# Fitting a minibinder to a cyclic nucleotide-binding domain

A surface that mixes oily side chains with charged and polar ones sets a binder two tasks: covering the hydrophobic groups, and finding partners for any polar groups it cuts off from water. The site on this target, a cyclic nucleotide-binding domain-containing protein, posed both, spread across helices, strands and loops.

Target sequence: MDELFTYLLQFGSLNPRQLDLIASKATPLALPRDAYFLEAGQVSRRVGFLLEGVLRICYYNNQGQEITRNFIDEHHLTTNLRGLEDGLASAEYVQAVTDCRLLVFTKPDWDELAHTIVGWREMVHQMTTRHLHEKLARISPMVSQDATTRYREFLANYPQLANRIPLSYLASFLGMTQSSLSRIRRNIR

Starting 64-residue minibinder: MSEDEKKGLKEFFAQLKEMARDRGESVDELERHLDKYLESDDMEEVLREIVKLLRRRNFDTLFL

Here is the predicted structure of the unmutated complex.
Amino acid sequence: MDELFTYLLQFGSLNPRQLDLIASKATPLALPRDAYFLEAGQVSRRVGFLLEGVLRICYYNNQGQEITRNFIDEHHLTTNLRGLEDGLASAEYVQAVTDCRLLVFTKPDWDELAHTIVGWREMVHQMTTRHLHEKLARISPMVSQDATTRYREFLANYPQLANRIPLSYLASFLGMTQSSLSRIRRNIR
Amino acid sequence: MSEDEKKGLKEFFAQLKEMARDRGESVDELERHLDKYLESDDMEEVLREIVKLLRRRNFDTLFL
């Protein structure tokens, strides 16, 4: 719970009564490796805060190939805003890469926080734009086209993930073959 | 906007265009928005506009 409060307080002020309300709405979830937090075609009905583990965002292209778009590490929120706000189905999956522990808010409880806590919607907006900005900053070295450089930038930007991700998921994320990634990893040692 | 931010924005939109192509959708809107954003000095406004674009186009990209 302290991890969630530390995260939220980066984006706004919350008094003890508001913190108690937030804590009363959060429910722990154990999500085993390979299990889905969100499946494509489902309308997102919950928001997760990742306490422990790694999640990934993935989808299937028109050739049936699985594409990994992003990884989510500890102390980040995970949700689908279209599902949560607009009631529309997700185009993507959110899947546990490792065993995960989350704090979960249902949509009704999340909506109650938004109606009850002054400034809640502005806090969520600031979370969203900050994380998009950080994502853009993490992507920028990827335009180099060189597979070795793309892997080195991943290590620099995600140092805590390097040995926690199956090679196939990482290769998909970096836009290279698993055999190329294996060779690069051996040569950088 | 810094050169690193511009590079990141270009790569991010390259990924969005690939998804649009995978879904049989036109990439023209994405290209027009990218060109506009690369000329902007207001990164906060660009980020707000990208969030709206992602929601409208059903790009599920706000997991962080």

The binder's first and third helices lay against a target helix bearing Leu132, Leu136 and Ile139, while its tail reached toward the target strand containing Leu77. All structures and binding outcomes here were computed, not measured. Each design changed binder residues in the best design so far, initially the starting sequence.

1. The first design put asparagine in place of Leu9, alanine in place of Gln15 and arginine in place of Glu44. Leu9 had rested on target Leu136, Gln15 had grazed target Arg69 and Ile139, and Glu44 had no consistent partner. The calculation strongly disfavored the combination. No reliable binding arrangement emerged, so lost hydrophobic cover at position 9 was only one possible cause.

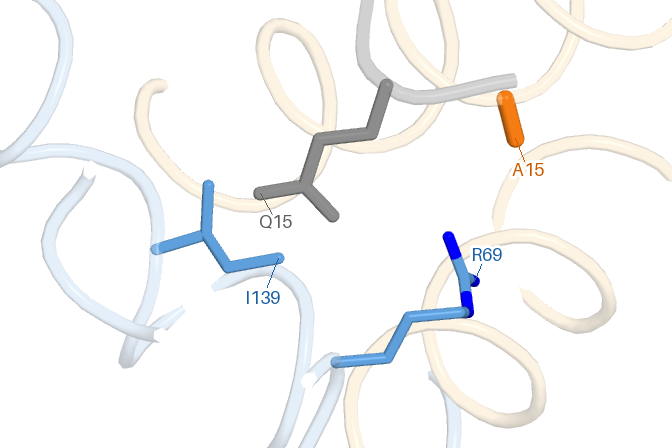
Alanine in place of Gln15, overlaid on the earlier pose near target Arg69 and Ile139, with the old side chain gray, the new one orange and target residues blue. These views use one predicted model apiece and draw its polar contacts as dashes; a bond that most other predictions lack is treated as absent in the text.

2. Next came glutamine in place of Arg21, histidine in place of Leu47 and alanine in place of Leu64. On the target, Arg21 had brushed Asn62, Leu47 had covered Thr129, Leu132 and His133, and Leu64 had touched His131 and hydrogen-bonded to Leu77, backbone to backbone. Predicted binding was far weaker, with no dependable placement. A polar ring may have suited Leu47's site poorly, though that change was not isolated.

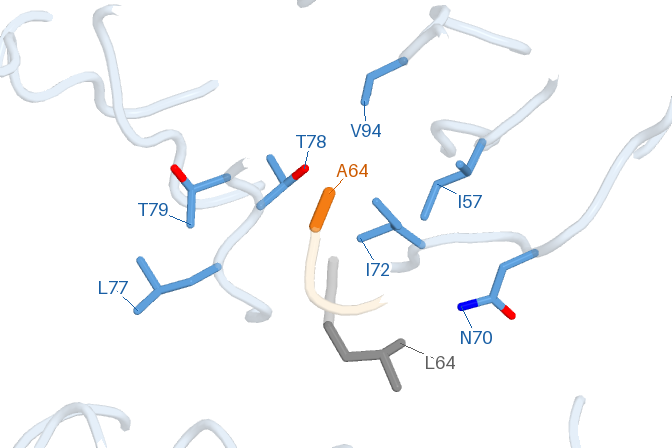
Alanine in place of Leu64, overlaid on the earlier pose near target Ile72, Leu77 and Thr78.

3. This design had aspartate in place of Glu11, leucine in place of Met19 and alanine in place of Leu64. Their original target partners were Ile139, Met142 and Val143 for Glu11, Tyr59 and Arg69 for Met19, and Leu77 and His131 for Leu64. The modelled interaction got weaker. Asp11 lost Met142, Leu19 lost Arg69 and Ala64 only skimmed the target, suggesting that shorter side chains lacked reach.

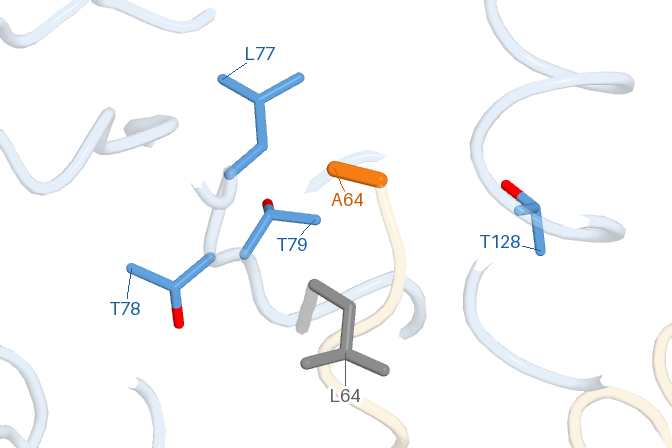
Alanine in place of Leu64 near target Leu77, Thr78 and Thr79, with the old binder overlaid on the new pose.

4. Histidine went in place of Phe12, a first-helix residue nestled among target Leu132, Lys135, Leu136 and Ile139. This design was predicted to bind more weakly. Of those partners, His12 kept only Leu136. Its smaller, more polar ring was probably a poorer match for a patch made largely of hydrocarbon.

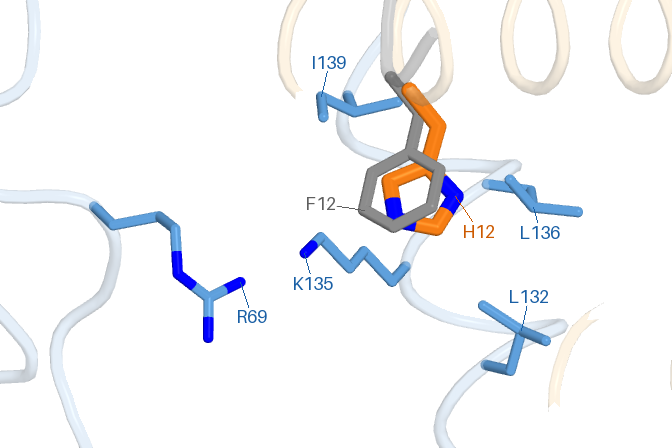
Histidine in place of Phe12, among target Leu132, Lys135, Leu136 and Ile139.

5. Asparagine in place of Asp22 came with phenylalanine in place of Val51 and isoleucine in place of Leu62. Asp22 had contacted target Asn61 and Asn62, Val51 target Thr128, and Leu62 target Leu81. The modelled interaction became much weaker. Asn22 lost a backbone hydrogen bond to Asn62, although Phe51 reached Leu81 and Ile62 gained a backbone bond to target Thr79. These mixed shifts singled out no cause.

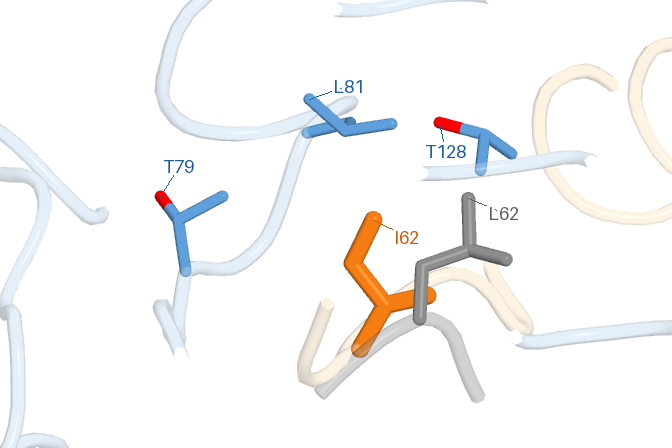
Isoleucine in place of Leu62, beside target Thr79, Leu81 and Thr128.

6. Tyrosine was tried in place of Glu44, a third-helix residue without a regular target partner. It was heavily disfavored by the calculation, and the binder's position became uncertain. The contacts did not explain this.

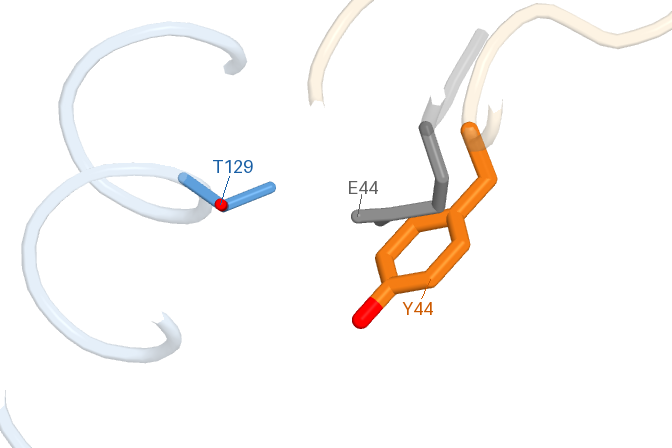
Tyrosine in place of Glu44, near target Thr129.

7. The changes were glycine in place of Leu9 and leucine in place of both Arg55 and Asn58. Leu9 had touched target Leu136, the other two had hydrogen-bonded to target Arg82, and Arg55 had formed salt bridges with target Glu85 and Asp86. Much weaker binding was predicted, and no trustworthy complex resulted. Glycine tends to loosen helices and leucine cannot form salt bridges, so either effect could have contributed.

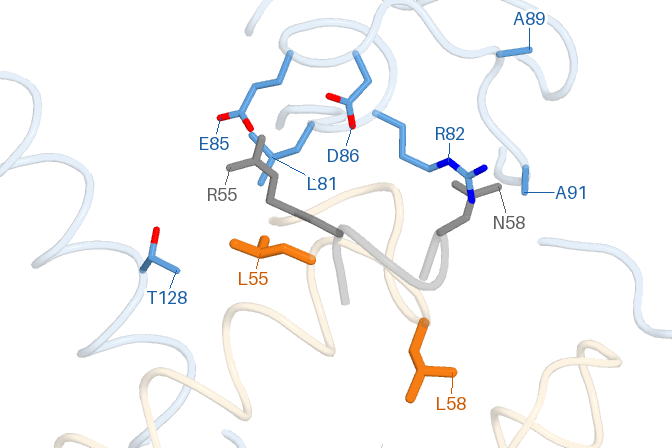
Leucine in place of both Arg55 and Asn58, near target Arg82, Glu85 and Asp86.

8. This design combined isoleucine in place of Val51, tyrosine in place of Leu62 and isoleucine in place of Leu64. Val51 had met target Thr128, Leu62 target Leu81, and Leu64 target Leu77 and His131. The calculation favored it, making it the best design so far. Ile51 added target Thr129, Tyr62 lightly touched the target's strands, and Ile64 lay against Leu77. Fuller hydrophobic packing may have helped, but no single change could take the credit.

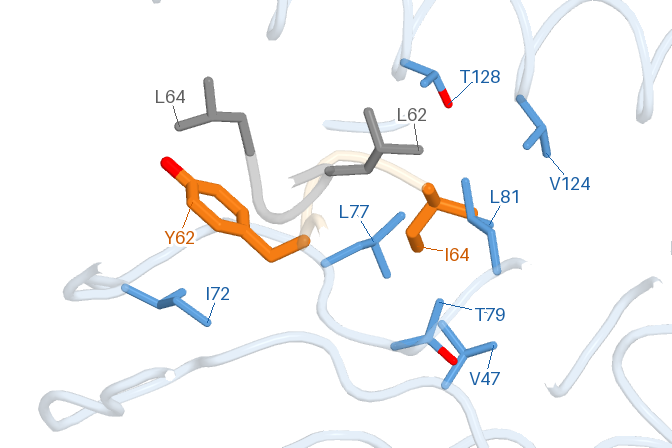
Isoleucine in place of Leu64 and tyrosine in place of Leu62 near target Leu77, Thr79 and Leu81, with the old binder overlaid on the new pose.

9. With those three changes carried forward, glutamate went in place of Asn58, a tail residue leaning on target Arg82. The design was predicted to bind far more weakly. Glu58 formed a salt bridge with Arg82, but binder Met19 and Asp22 lost contact with target Tyr59. The local attraction may have come at the expense of the fit elsewhere.

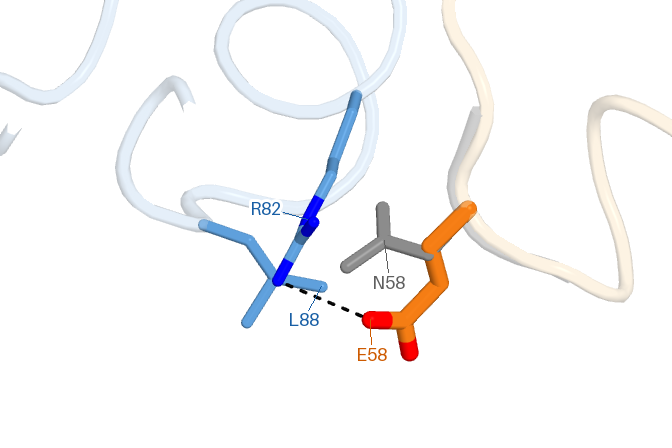
Glutamate in place of Asn58 near target Arg82 and Leu88, with the old binder overlaid on the new pose.

10. Phenylalanine went in place of Glu11, which had lain against target Ile139. The modelled interaction got stronger, and the change was carried forward. Phe11 covered both Ile139 and target Met142, while binder Lys7 gained target Ser140 and Val143, and binder Met43 gained target His133. An aromatic ring probably suited this oily patch better than a carboxylate, which is costly to strip of water.

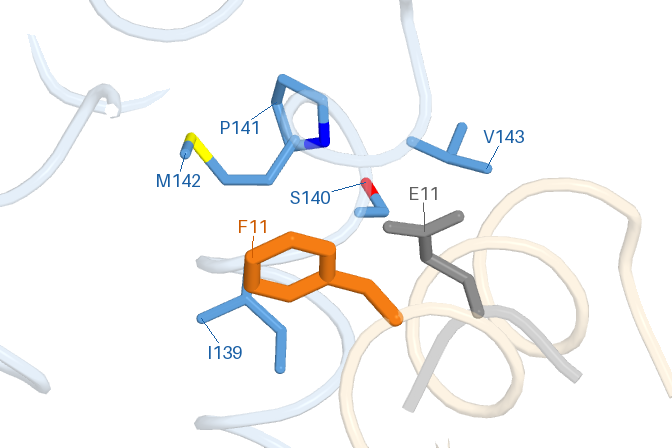
Phenylalanine in place of Glu11, beside target Ile139, Met142 and Val143.

11. Asparagine in place of Asp4 accompanied phenylalanine in place of both Gly8 and Ile50. Asp4 and Gly8 had sat loosely by target Leu136 and Ser140, and Ile50 against target Leu132. The calculation disfavored this set by a wide margin. Phe50 kept Leu132 and Phe8 reached target Lys135 and Leu136, but binder Phe11 lost target Ile139 and binder Phe12 lost Leu136. The ring at position 8 may have crowded out its neighbors.

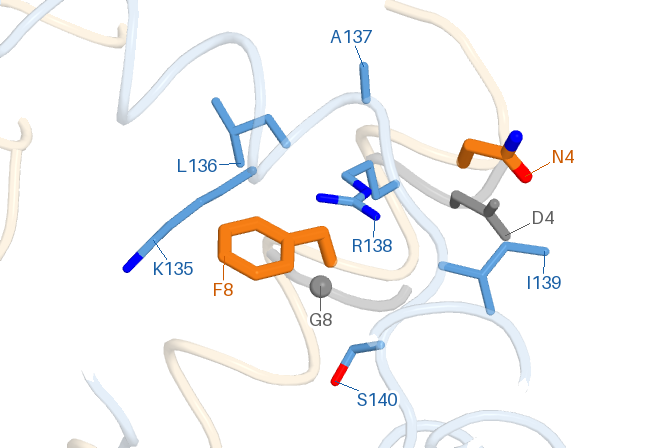
Phenylalanine in place of Gly8 and asparagine in place of Asp4, near target Lys135, Leu136 and Ile139.

12. Asparagine in place of Asp22 was now tested alone, where the aspartate had touched and hydrogen-bonded to target Asn62. Predicted binding weakened sharply. Asn22 stayed against Asn62 without the hydrogen bond, and contacts shifted along the binder's first helix. The two side chains are similar in size, so the carboxylate's greater strength as a hydrogen-bond acceptor may have mattered.

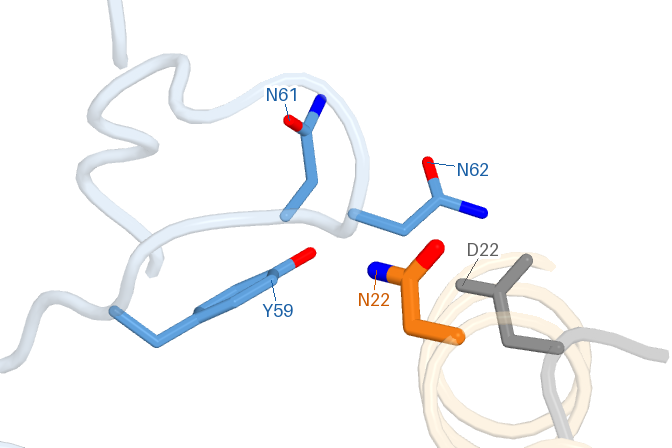
Asparagine in place of Asp22, near target Tyr59, Asn61 and Asn62.

13. At the tail's tip, aspartate went in place of Ile64, which had packed against target Leu77, Met127 and Thr128 and made backbone hydrogen bonds to target Thr78 and His131. The modelled interaction got weaker. Asp64 instead touched target Ile57 and paired with target Lys135. That salt bridge apparently did not repay the lost packing and backbone bonds.

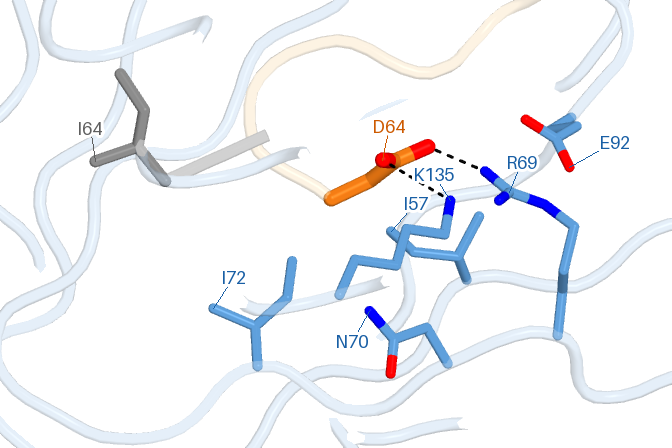
Aspartate in place of Ile64 near target Ile57 and Lys135, with the old binder overlaid on the new pose.

14. This design carried alanine in place of both Asp4 and Arg55, plus asparagine in place of Asp60. On the target, Asp4 had grazed Leu136 and Ser140, Arg55 had paired with Glu85 and Asp86, and Asp60 had bonded to Ala91's backbone near the like-charged Glu92. It was predicted to bind much more weakly. Asn60 hydrogen-bonded to target Asn80 and Glu92, but Ala55 lacked the salt bridges, a plausible though unisolated cause.

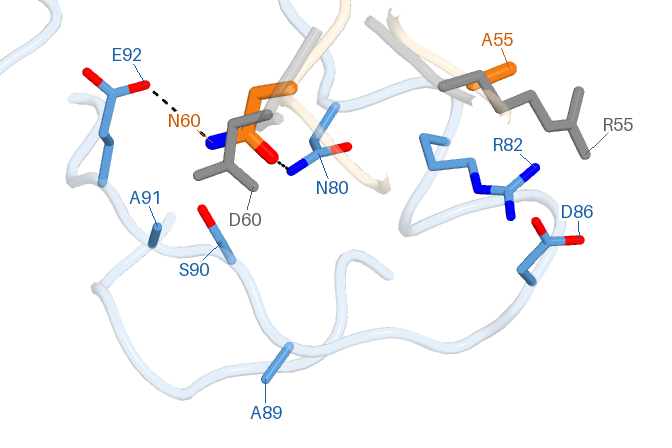
Asparagine in place of Asp60 and alanine in place of Arg55, near target Asn80, Asp86 and Glu92.

15. Methionine in place of Gly8 joined aspartate in place of Phe59 and histidine in place of Phe63. Gly8 had skimmed the target around Leu136, Phe59 had brushed target Arg82, and Phe63 had rested on target Thr128 and His131. The modelled interaction weakened greatly. Met8 gained packing and His63 moved to target Ile57, while binder Glu5 and Met43 lost contacts with target His133. Added bulk in the helix and added polarity in the tail were both possible reasons.

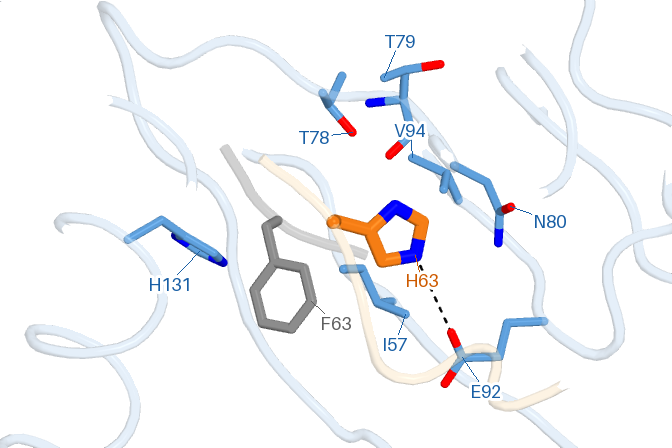
Histidine in place of Phe63, near target Ile57, Val94 and His131.

16. Tyrosine in place of Phe59 added a hydroxyl to a ring that had only glanced off target Arg82. The calculation disfavored it. Tyr59 made faint contact with target Arg69 and Glu92, and binder Ile64 lost its hydrogen bond to target His131. The tail may have rearranged, but the contacts gave no clear explanation.

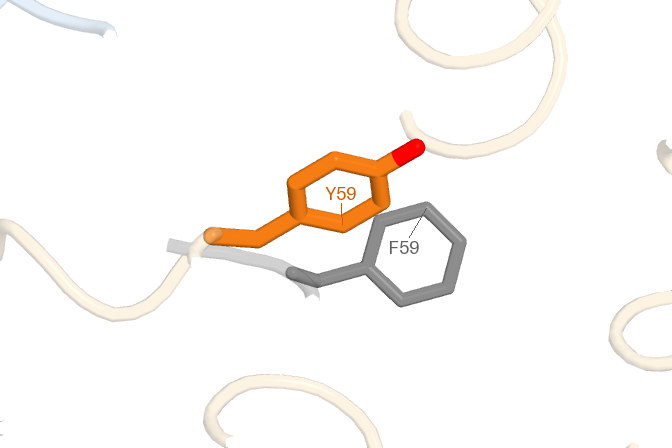
Tyrosine in place of Phe59, with no target residue close enough to be drawn.

17. Valine in place of Leu47 came with threonine in place of Asn58 and leucine in place of Tyr62. On the target, Leu47 had covered Thr129, Leu132 and His133, Asn58 had made a backbone hydrogen bond to Arg82, and Tyr62 had lain across Ile57, Thr79 and Val94. Far weaker binding was predicted. Val47 kept those partners, but Thr58 lost the bond and Leu62 shifted to target Leu81 and Thr128, suggesting a less suitable tail position.

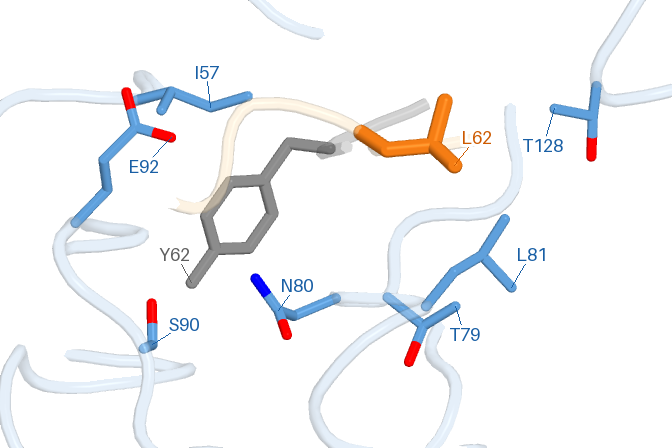
Leucine in place of Tyr62, near target Ile57, Thr79, Leu81 and Thr128.

The best design overall was design 10, which was predicted to bind much more tightly than the start. It carried phenylalanine in place of Glu11, isoleucine in place of Val51, tyrosine in place of Leu62 and isoleucine in place of Leu64.

Final sequence: MSEDEKKGLKFFFAQLKEMARDRGESVDELERHLDKYLESDDMEEVLREIIKLLRRRNFDTYFI

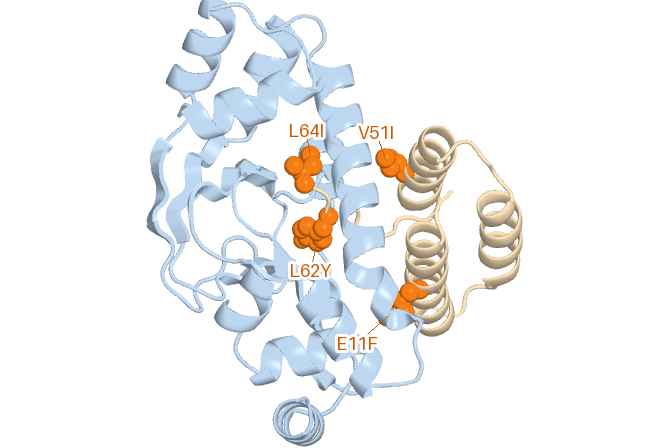
The whole final complex, with the target pale blue, the binder pale orange and the side chains that differ from the start as orange spheres.

The predictions favored hydrophobic cover along the target helix from Thr128 to Met142, supplied by the binder's aromatic Phe11 and Phe12 and aliphatic Leu47, Ile50 and Ile51. In the favored tail, Tyr62, Phe63 and Ile64 extended that cover between the target's helix and strands. Single changes supported phenylalanine at binder positions 11 and 12 and isoleucine over aspartate at 64; evidence for the others came from contacts and combined changes.

Around that core, the calculation preferred binder Asp22 beside target Asn62 and binder Asn58 beside target Arg82. Less certainly, it preferred a positive Arg55 on the binder facing target Glu85 and Asp86. It disfavored designs that made the hydrophobic contacts polar or, alongside other changes, enlarged binder Gly8. It also favored keeping binder Glu44 and Phe59, despite their scant target contact. New salt bridges that came with the loss of existing packing and hydrogen bonds were predicted to be a poor trade.